A phenylalanine sits at the end of an exposed β-strand in L-dopachrome isomerase from Hermanssonia centrifuga, marking one end of our site. The strand runs alongside a hydrophobic groove bordered by a helix. Our binder is a 92-residue minibinder. Every structure here is computed, and every effect reflects how a model scores the predicted interface, with nothing measured.

The target sequence: MPLLELQTNAKLDDPKAFIEEFSELAAELLKTPLEYICVNYKYSEHLAFAGTFEPALLLSVVSYFPQNEMGSLG

The starting binder: SLWTFRLIARLYESPEEQRELIEEIRRDFLDLVEEFVAAAREAPEGGSVEVAVRSPGYLIEVRREGPDGDPKPALLAYREFKERFLEFFYRQ

The predicted pose of the binder on its target:
């Protein structure tokens, strides 16, 4: 169950369209059905990185990755 | 294994600066992969492993909790994911 959190001080023109596309990208790249993807987007006017408020983003991805030793050895 | 991938990155208006940042992240992430592999070999069995790389324009942190085999498949999946995400985001 991948959890994706995105925060940025850059405004998006169409946040819902972006989130829909981002969710589909995540499902493709994490090889997980879209119904298991959770994306939490937040515009943060007061986001600072390295002591400045210059435009920036923060992306966090929490996910399980299976080991090569899954019970399916066939 | 539970993985936590975190990326903090500047968003430059200049396409040149933006490309330079993306390329820097790409190069440095390959070094991070090797550092993570080495740290995982030294860690106690079942222990957590965390490695970070940074520059003035970005920070990447990668953490794995739980028992585990080869960390490279997950790291390379995240490598592809972050590169695709950055390209996707910048089109917005």
């Amino acid at each position: 169950m991948p959890l994706l959190e995105l925060q940025t001080n850059a405004k998006l023109d169409d946040p819902k369209a972006f989130i829909e596309e981002f969710s589909e990208l995540a499902a493709e790249l994490l090889k997980t059905p879209l119904e298991y993807i959770c994306v939490n987007y937040k515009y943060s006017e007061h986001l600072a990185f390295a002591g400045t408020f210059e435009p920036a983003l923060l992306l966090s991805v929490v996910s399980y990755f299976p080991q090569n030793e899954m019970g399916s050895l066939g | 294994s539970l993985w936590t991938f975190r990326l903090i990155a500047r968003l430059y208006e200049s396409p040149e600066e933006q490309r330079e940042l993306i390329e820097e992240i790409r190069r440095d992430f390959l070094d991070l992969v090797e550092e993570f592999v080495a740290a995982a070999r030294e860690a106690p069995e079942g222990g957590s492993v965390e490695v970070a790389v940074r520059s003035p324009g970005y920070l990447i942190e990668v953490r794995r909790e739980g028992p585990d085999g080869d960390p490279k498949p997950a790291l390379l999946a995240y490598r592809e994911f972050k590169e695709r995400f950055l390209e996707f985001f910048y089109r917005q």

That phenylalanine is the target's F65. The binder's first strand pairs with target residues P55 to F65 through backbone hydrogen bonds, while its second helix lays F81, F85, F88 and F89 along the groove. Substitutions always refer to the binder, and each variant is compared with the working design, the best so far.

We begin with Y58D, in the binder's third strand, where the tyrosine only grazes target F49. Predicted binding is greatly reduced, and the model cannot place the binder with confidence. So faint a contact does not explain this; perhaps aspartate, a poor strand former, unsettles the binder's own sheet.

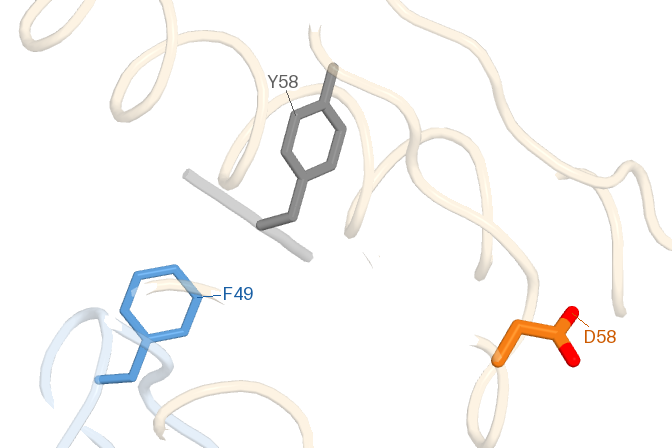
Y58D near target F49, overlaid on the earlier pose, with the old side chain gray, the new one orange and target residues blue. Here and below, any dashes link polar atoms that lie close in one sampled model; only those that persist from model to model count as bonds in the text.

Next is S1Q/L11F/E80V. S1 makes a backbone hydrogen bond with target F65, L11 bonds to P55 and rests on P55, A56 and L57, and E80 lies against the target's L29. The variant is inferior by the score. Q1 and F11 keep their backbone bonds and reach target Q67 and A10 respectively, but V80 hardly meets L29, and binder L59 leaves target F49. This variant alone cannot apportion the blame.

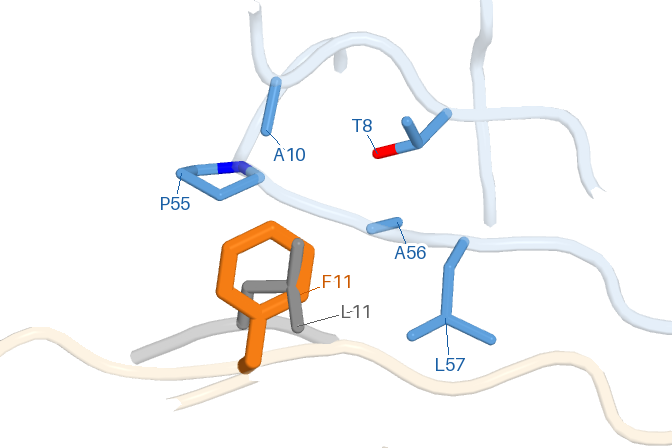
L11F with target T8, A10, P55, A56 and L57.

L2T changes a first-strand leucine that rests on target V62 and Y64. Predicted binding is essentially unchanged. Threonine only brushes those residues, so the leucine's packing appears dispensable.

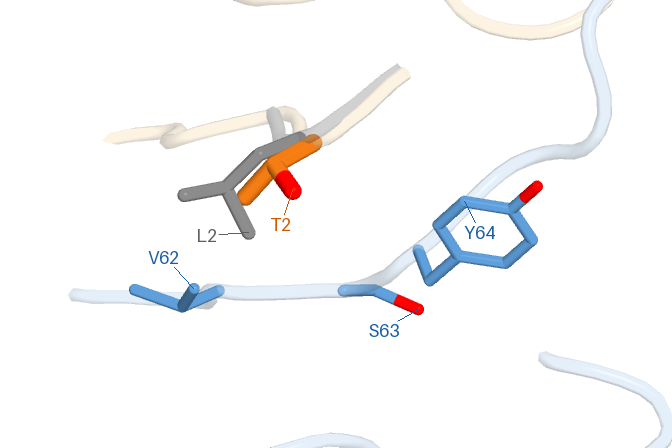
L2T beside target V62, S63 and Y64.

L2N/A9F/L86V revisits that leucine, along with A9, backbone-bonded to target L57, and L86, which skims L57. The score hardly moves. N2 makes little contact and V86 none that lasts, while F9 keeps the bond and adds packing on L57. Either these changes matter little or they offset one another.

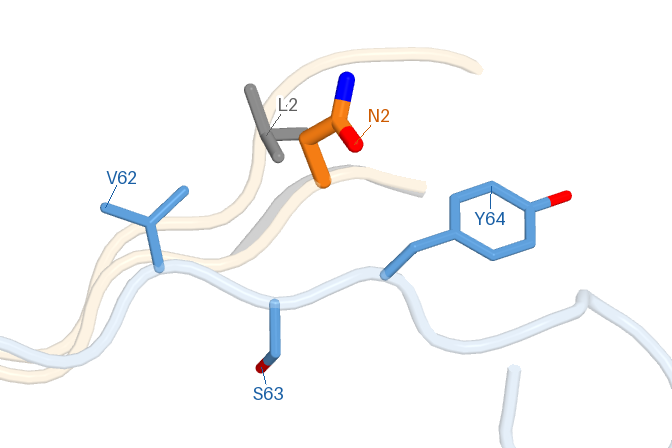
L2N beside target V62, S63 and Y64.

W3F/F5D/R6A falls within the paired strand. W3 and F5 bond to the backbone of target S63 and V61, both lean on F65, and F5 also covers V61; R6 is just within reach of target L59 and S60. This variant is far inferior by the score, with no reliable pose. A charge replacing a hydrophobic ring is the likeliest cause, though F5D is not tested alone.

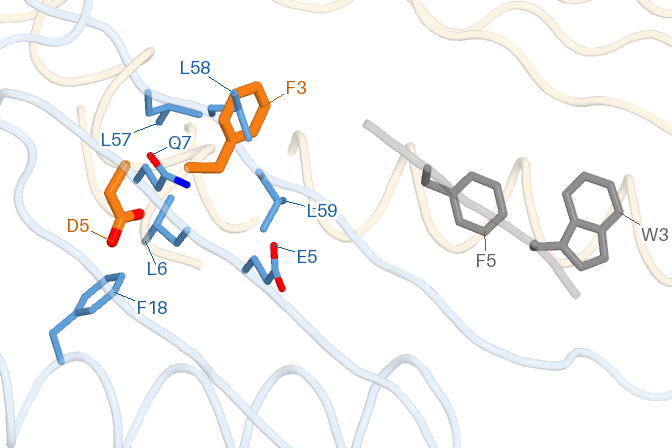
W3F and F5D overlaid on the earlier pose, with target residues including L6, F18, L57 and L59.

Now take L11F by itself, at the loop leucine that sits on target P55, A56 and L57. Predicted binding is reduced. The ring adds target A10, and binder R10 gains a salt bridge to E54, but binder L59 loses target F49 and F89 loses L12. The bulkier residue may push its neighbours out of place, which could also account for the earlier S1Q/L11F/E80V result.

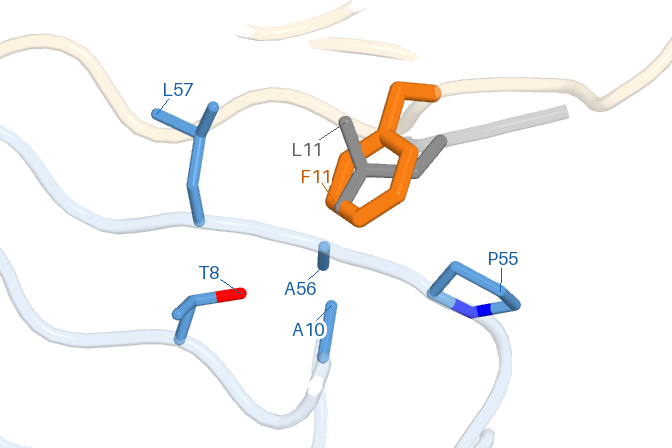
L11F with target T8, A10, P55, A56 and L57.

P67E replaces a loop proline whose backbone hydrogen-bonds to target Q67. The two designs score about level. Glutamate finds no lasting partner, suggesting that this peripheral bond contributes little.

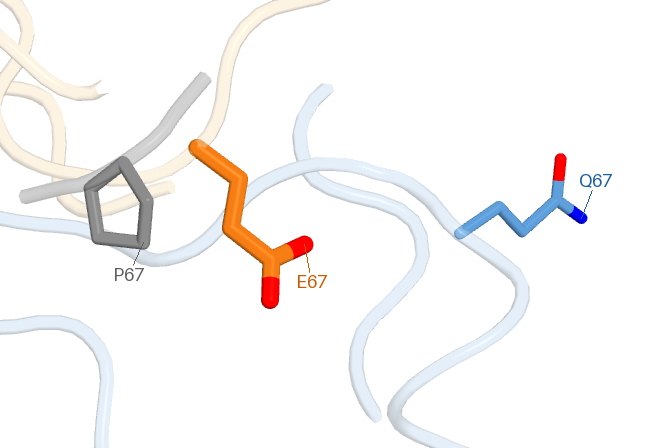
P67E near target Q67.

With F81L we enter the groove, where the ring touches target L4, F22, A26, L29 and V61. Predicted binding is improved, and this becomes the working design. Leucine retains only F22, L29 and V61, but binder Y78 now settles on V61 and F65, and F85 reaches F18. A smaller hydrophobic residue probably lets the whole helix seat better.

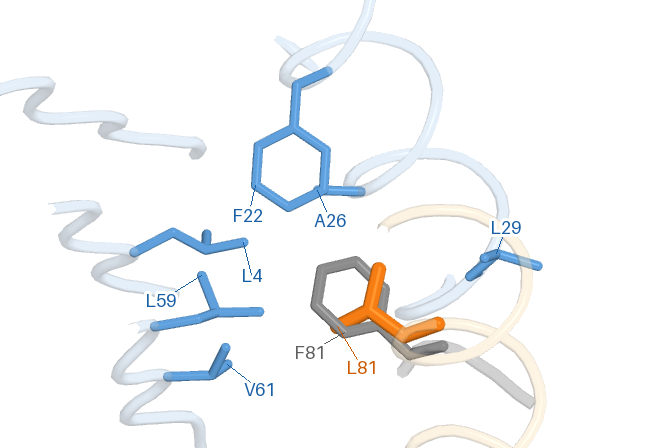
F81L among target L4, F22, A26, L29, L59 and V61.

Consider V51P/A74L/Y78Q. V51, in the second strand, has no persistent target contact; A74 lies against target F65, and Y78 against V61 and F65. Predicted binding falls steeply, and no confident complex emerges. Proline could break the strand, leucine could crowd F65, and glutamine gives up an aromatic surface. Any of these might be responsible.

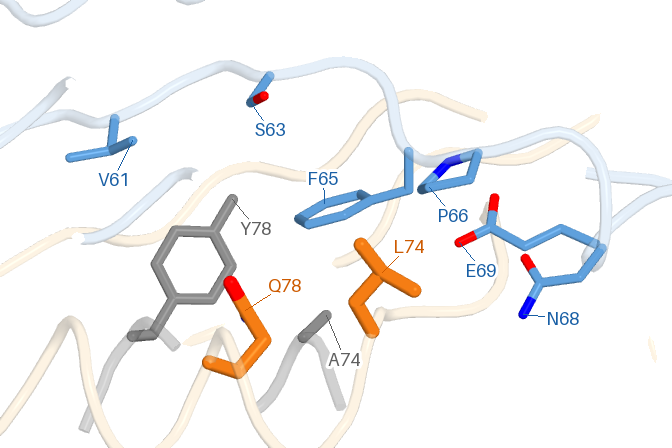
Y78Q and A74L with target residues including V61, S63 and F65.

In T4N/R84D/F88P, T4 grazes target V61 and V62, R84 lies along L25 and L29, and F88 covers F18, E21 and F22. The result is inferior by the score. N4 remains marginal, D84 keeps only L25, and P88 only F18; Y78 and L81 also lose some packing. Shorter side chains and a helix-disrupting proline plausibly loosen the fit in the groove.

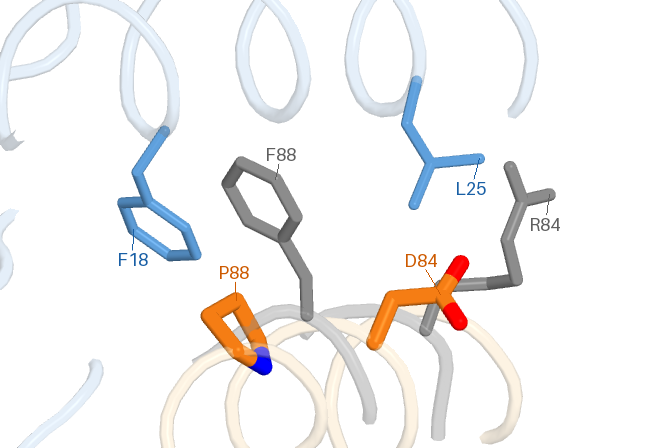
F88P and R84D with target F18 and L25, the old binder overlaid on the new pose.

L7N/R10P/F88I changes that same phenylalanine, plus L7, backbone-bonded to target L59, and R10, which rests on F49 and E54. Here predicted binding is reduced. N7 keeps its bond and I88 touches target F18, E21 and L25, but P10 barely reaches the target. Asparagine and proline both suit strands poorly, so the cause need not lie at position 88.

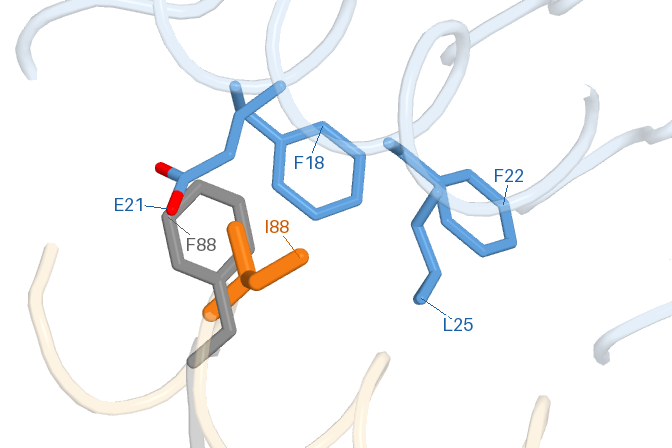
F88I with target F18, E21, F22 and L25.

Then comes L59F/Y78I/F89Y. Binder L59 touches target F49, Y78 touches V61 and F65, and F89 nestles among L6, L12, F18 and L57. The score shows no real difference. F59 still meets F49, I78 packs on target L59 and V61, and Y89 shifts toward A10 and L12. These positions seem to accept other large, mostly hydrophobic residues, at least in combination.

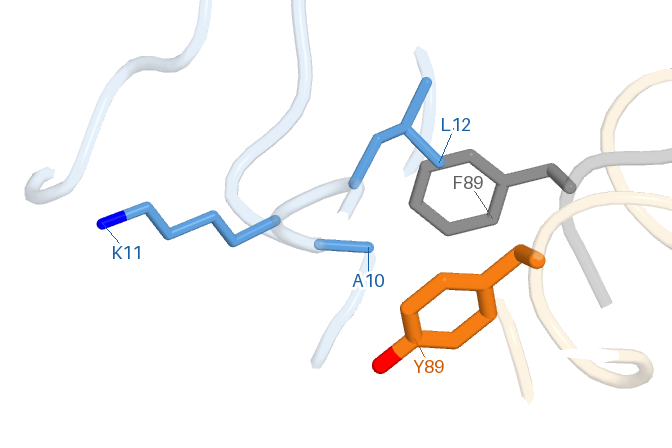
F89Y with target A10, K11 and L12, the old binder overlaid on the new pose.

F88L, on its own, replaces the ring over target F18, E21 and F22. Predicted binding holds steady, and the substitution is not kept. Leucine reaches the same residues, so an aromatic ring appears unnecessary here.

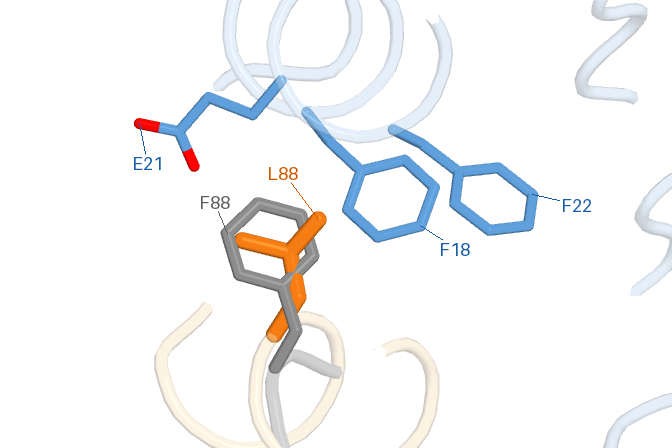
F88L against target F18, E21 and F22.

L7I/L81R/F89A alters the strand residue bonded to target L59, the leucine on F22, L29 and V61, and the ring among L6, L12, F18 and L57. By the score it is far inferior. I7 preserves the backbone bond, but R81 and A89 lose steady contact and the binder shifts. Putting a charge at one hydrophobic anchor while truncating another probably dislodges the helix.

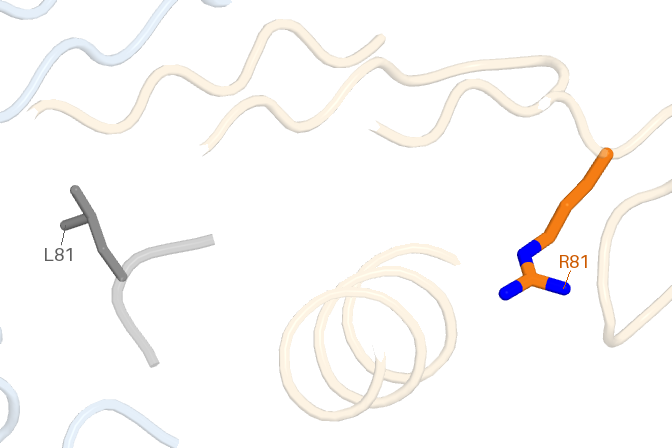
L81R, the old binder overlaid on the new pose, with no target residue near enough to draw.

In F5L/G69S/F88L, F5 bonds to and packs on target V61, loop residue G69 has no regular partner, and F88 covers F18, E21 and F22. The variant is superior by the score, and all three substitutions join F81L in the working design. Both leucines preserve the old contacts, and S69 meets target Q67. Binder Y78 gains a hydrogen bond to the V61 backbone, while L81 trades target F22 for L30. Since F88L alone was neutral, the gain probably involves F5L, G69S or the combination.

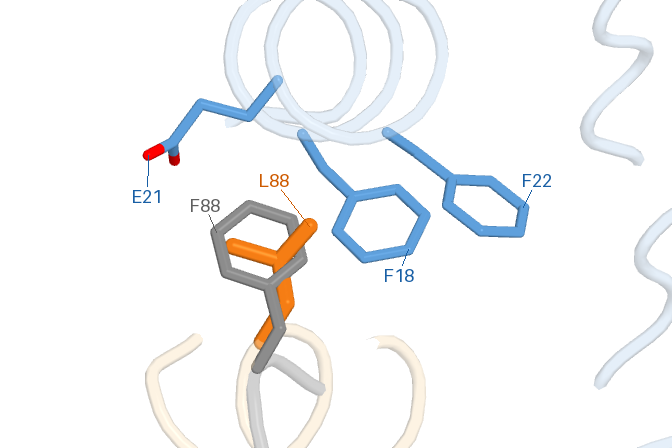
F88L against target F18, E21 and F22.

E13S/L30S/P73A involves binder E13 and L30, neither in steady contact with the target, and P73, which skims F65. Predicted binding is about the same. The serines stay clear and alanine remains marginal, as we might expect outside the main interface.

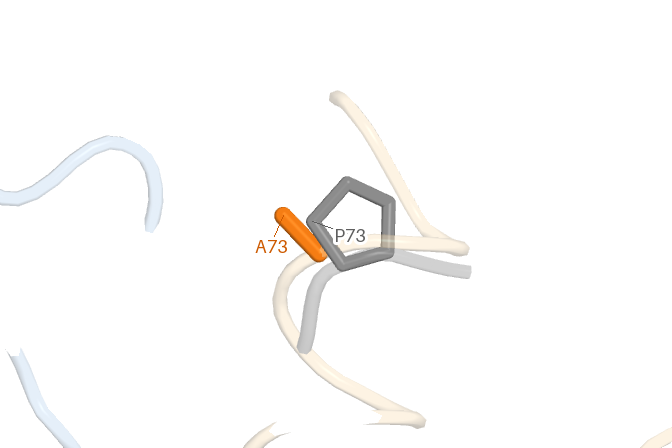
P73A, with no target residue near enough to draw.

L2Q/D70E/E80Y changes L2, on target V62 and Y64, D70, which just reaches N68, and E80, on L29. Again the score is little changed. Q2 retains the packing and adds a hydrogen bond to Y64, while E70 and Y80 keep their predecessors' contacts. These edge positions appear tolerant, and the added bond brings no evident net gain.

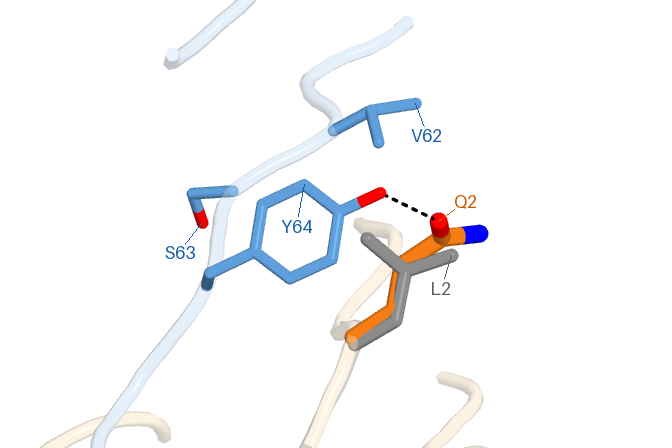
L2Q beside target V62, S63 and Y64.

The best design overall carries F5L/G69S/F81L/F88L. It is superior to the start by the score, and its interface is predicted with confidence.

Its sequence: SLWTLRLIARLYESPEEQRELIEEIRRDFLDLVEEFVAAAREAPEGGSVEVAVRSPGYLIEVRREGPDSDPKPALLAYRELKERFLELFYRQ

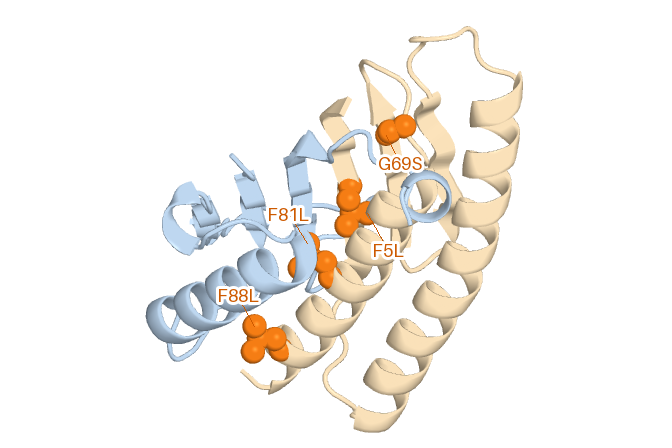
The final complex, with the target pale blue, the binder pale orange and the side chains that differ from the start as orange spheres.

So what does this target want? The predictions favor a binder strand that pairs with target P55 to F65 through the backbone of positions 1, 3, 5, 7, 9 and 11, with a hydrophobic side chain at 5 and leucine over phenylalanine at 11. Around target F65, the best design keeps W3, a small A74 and a large Y78.

In the groove lined by target F18, F22, L25, L29 and V61, the predictions favor hydrophobic residues that fit: leucine over phenylalanine at binder position 81, either at 88, and a large ring at 89, with F85 retained but never varied. Positions 2 and 67 accept polar residues. The combinations to avoid, by these predictions, put a charge at 5 or 81, aspartate at 58, alanine at 89, or proline within the binder's strands or its groove-binding helix, although among these only Y58D is tested alone.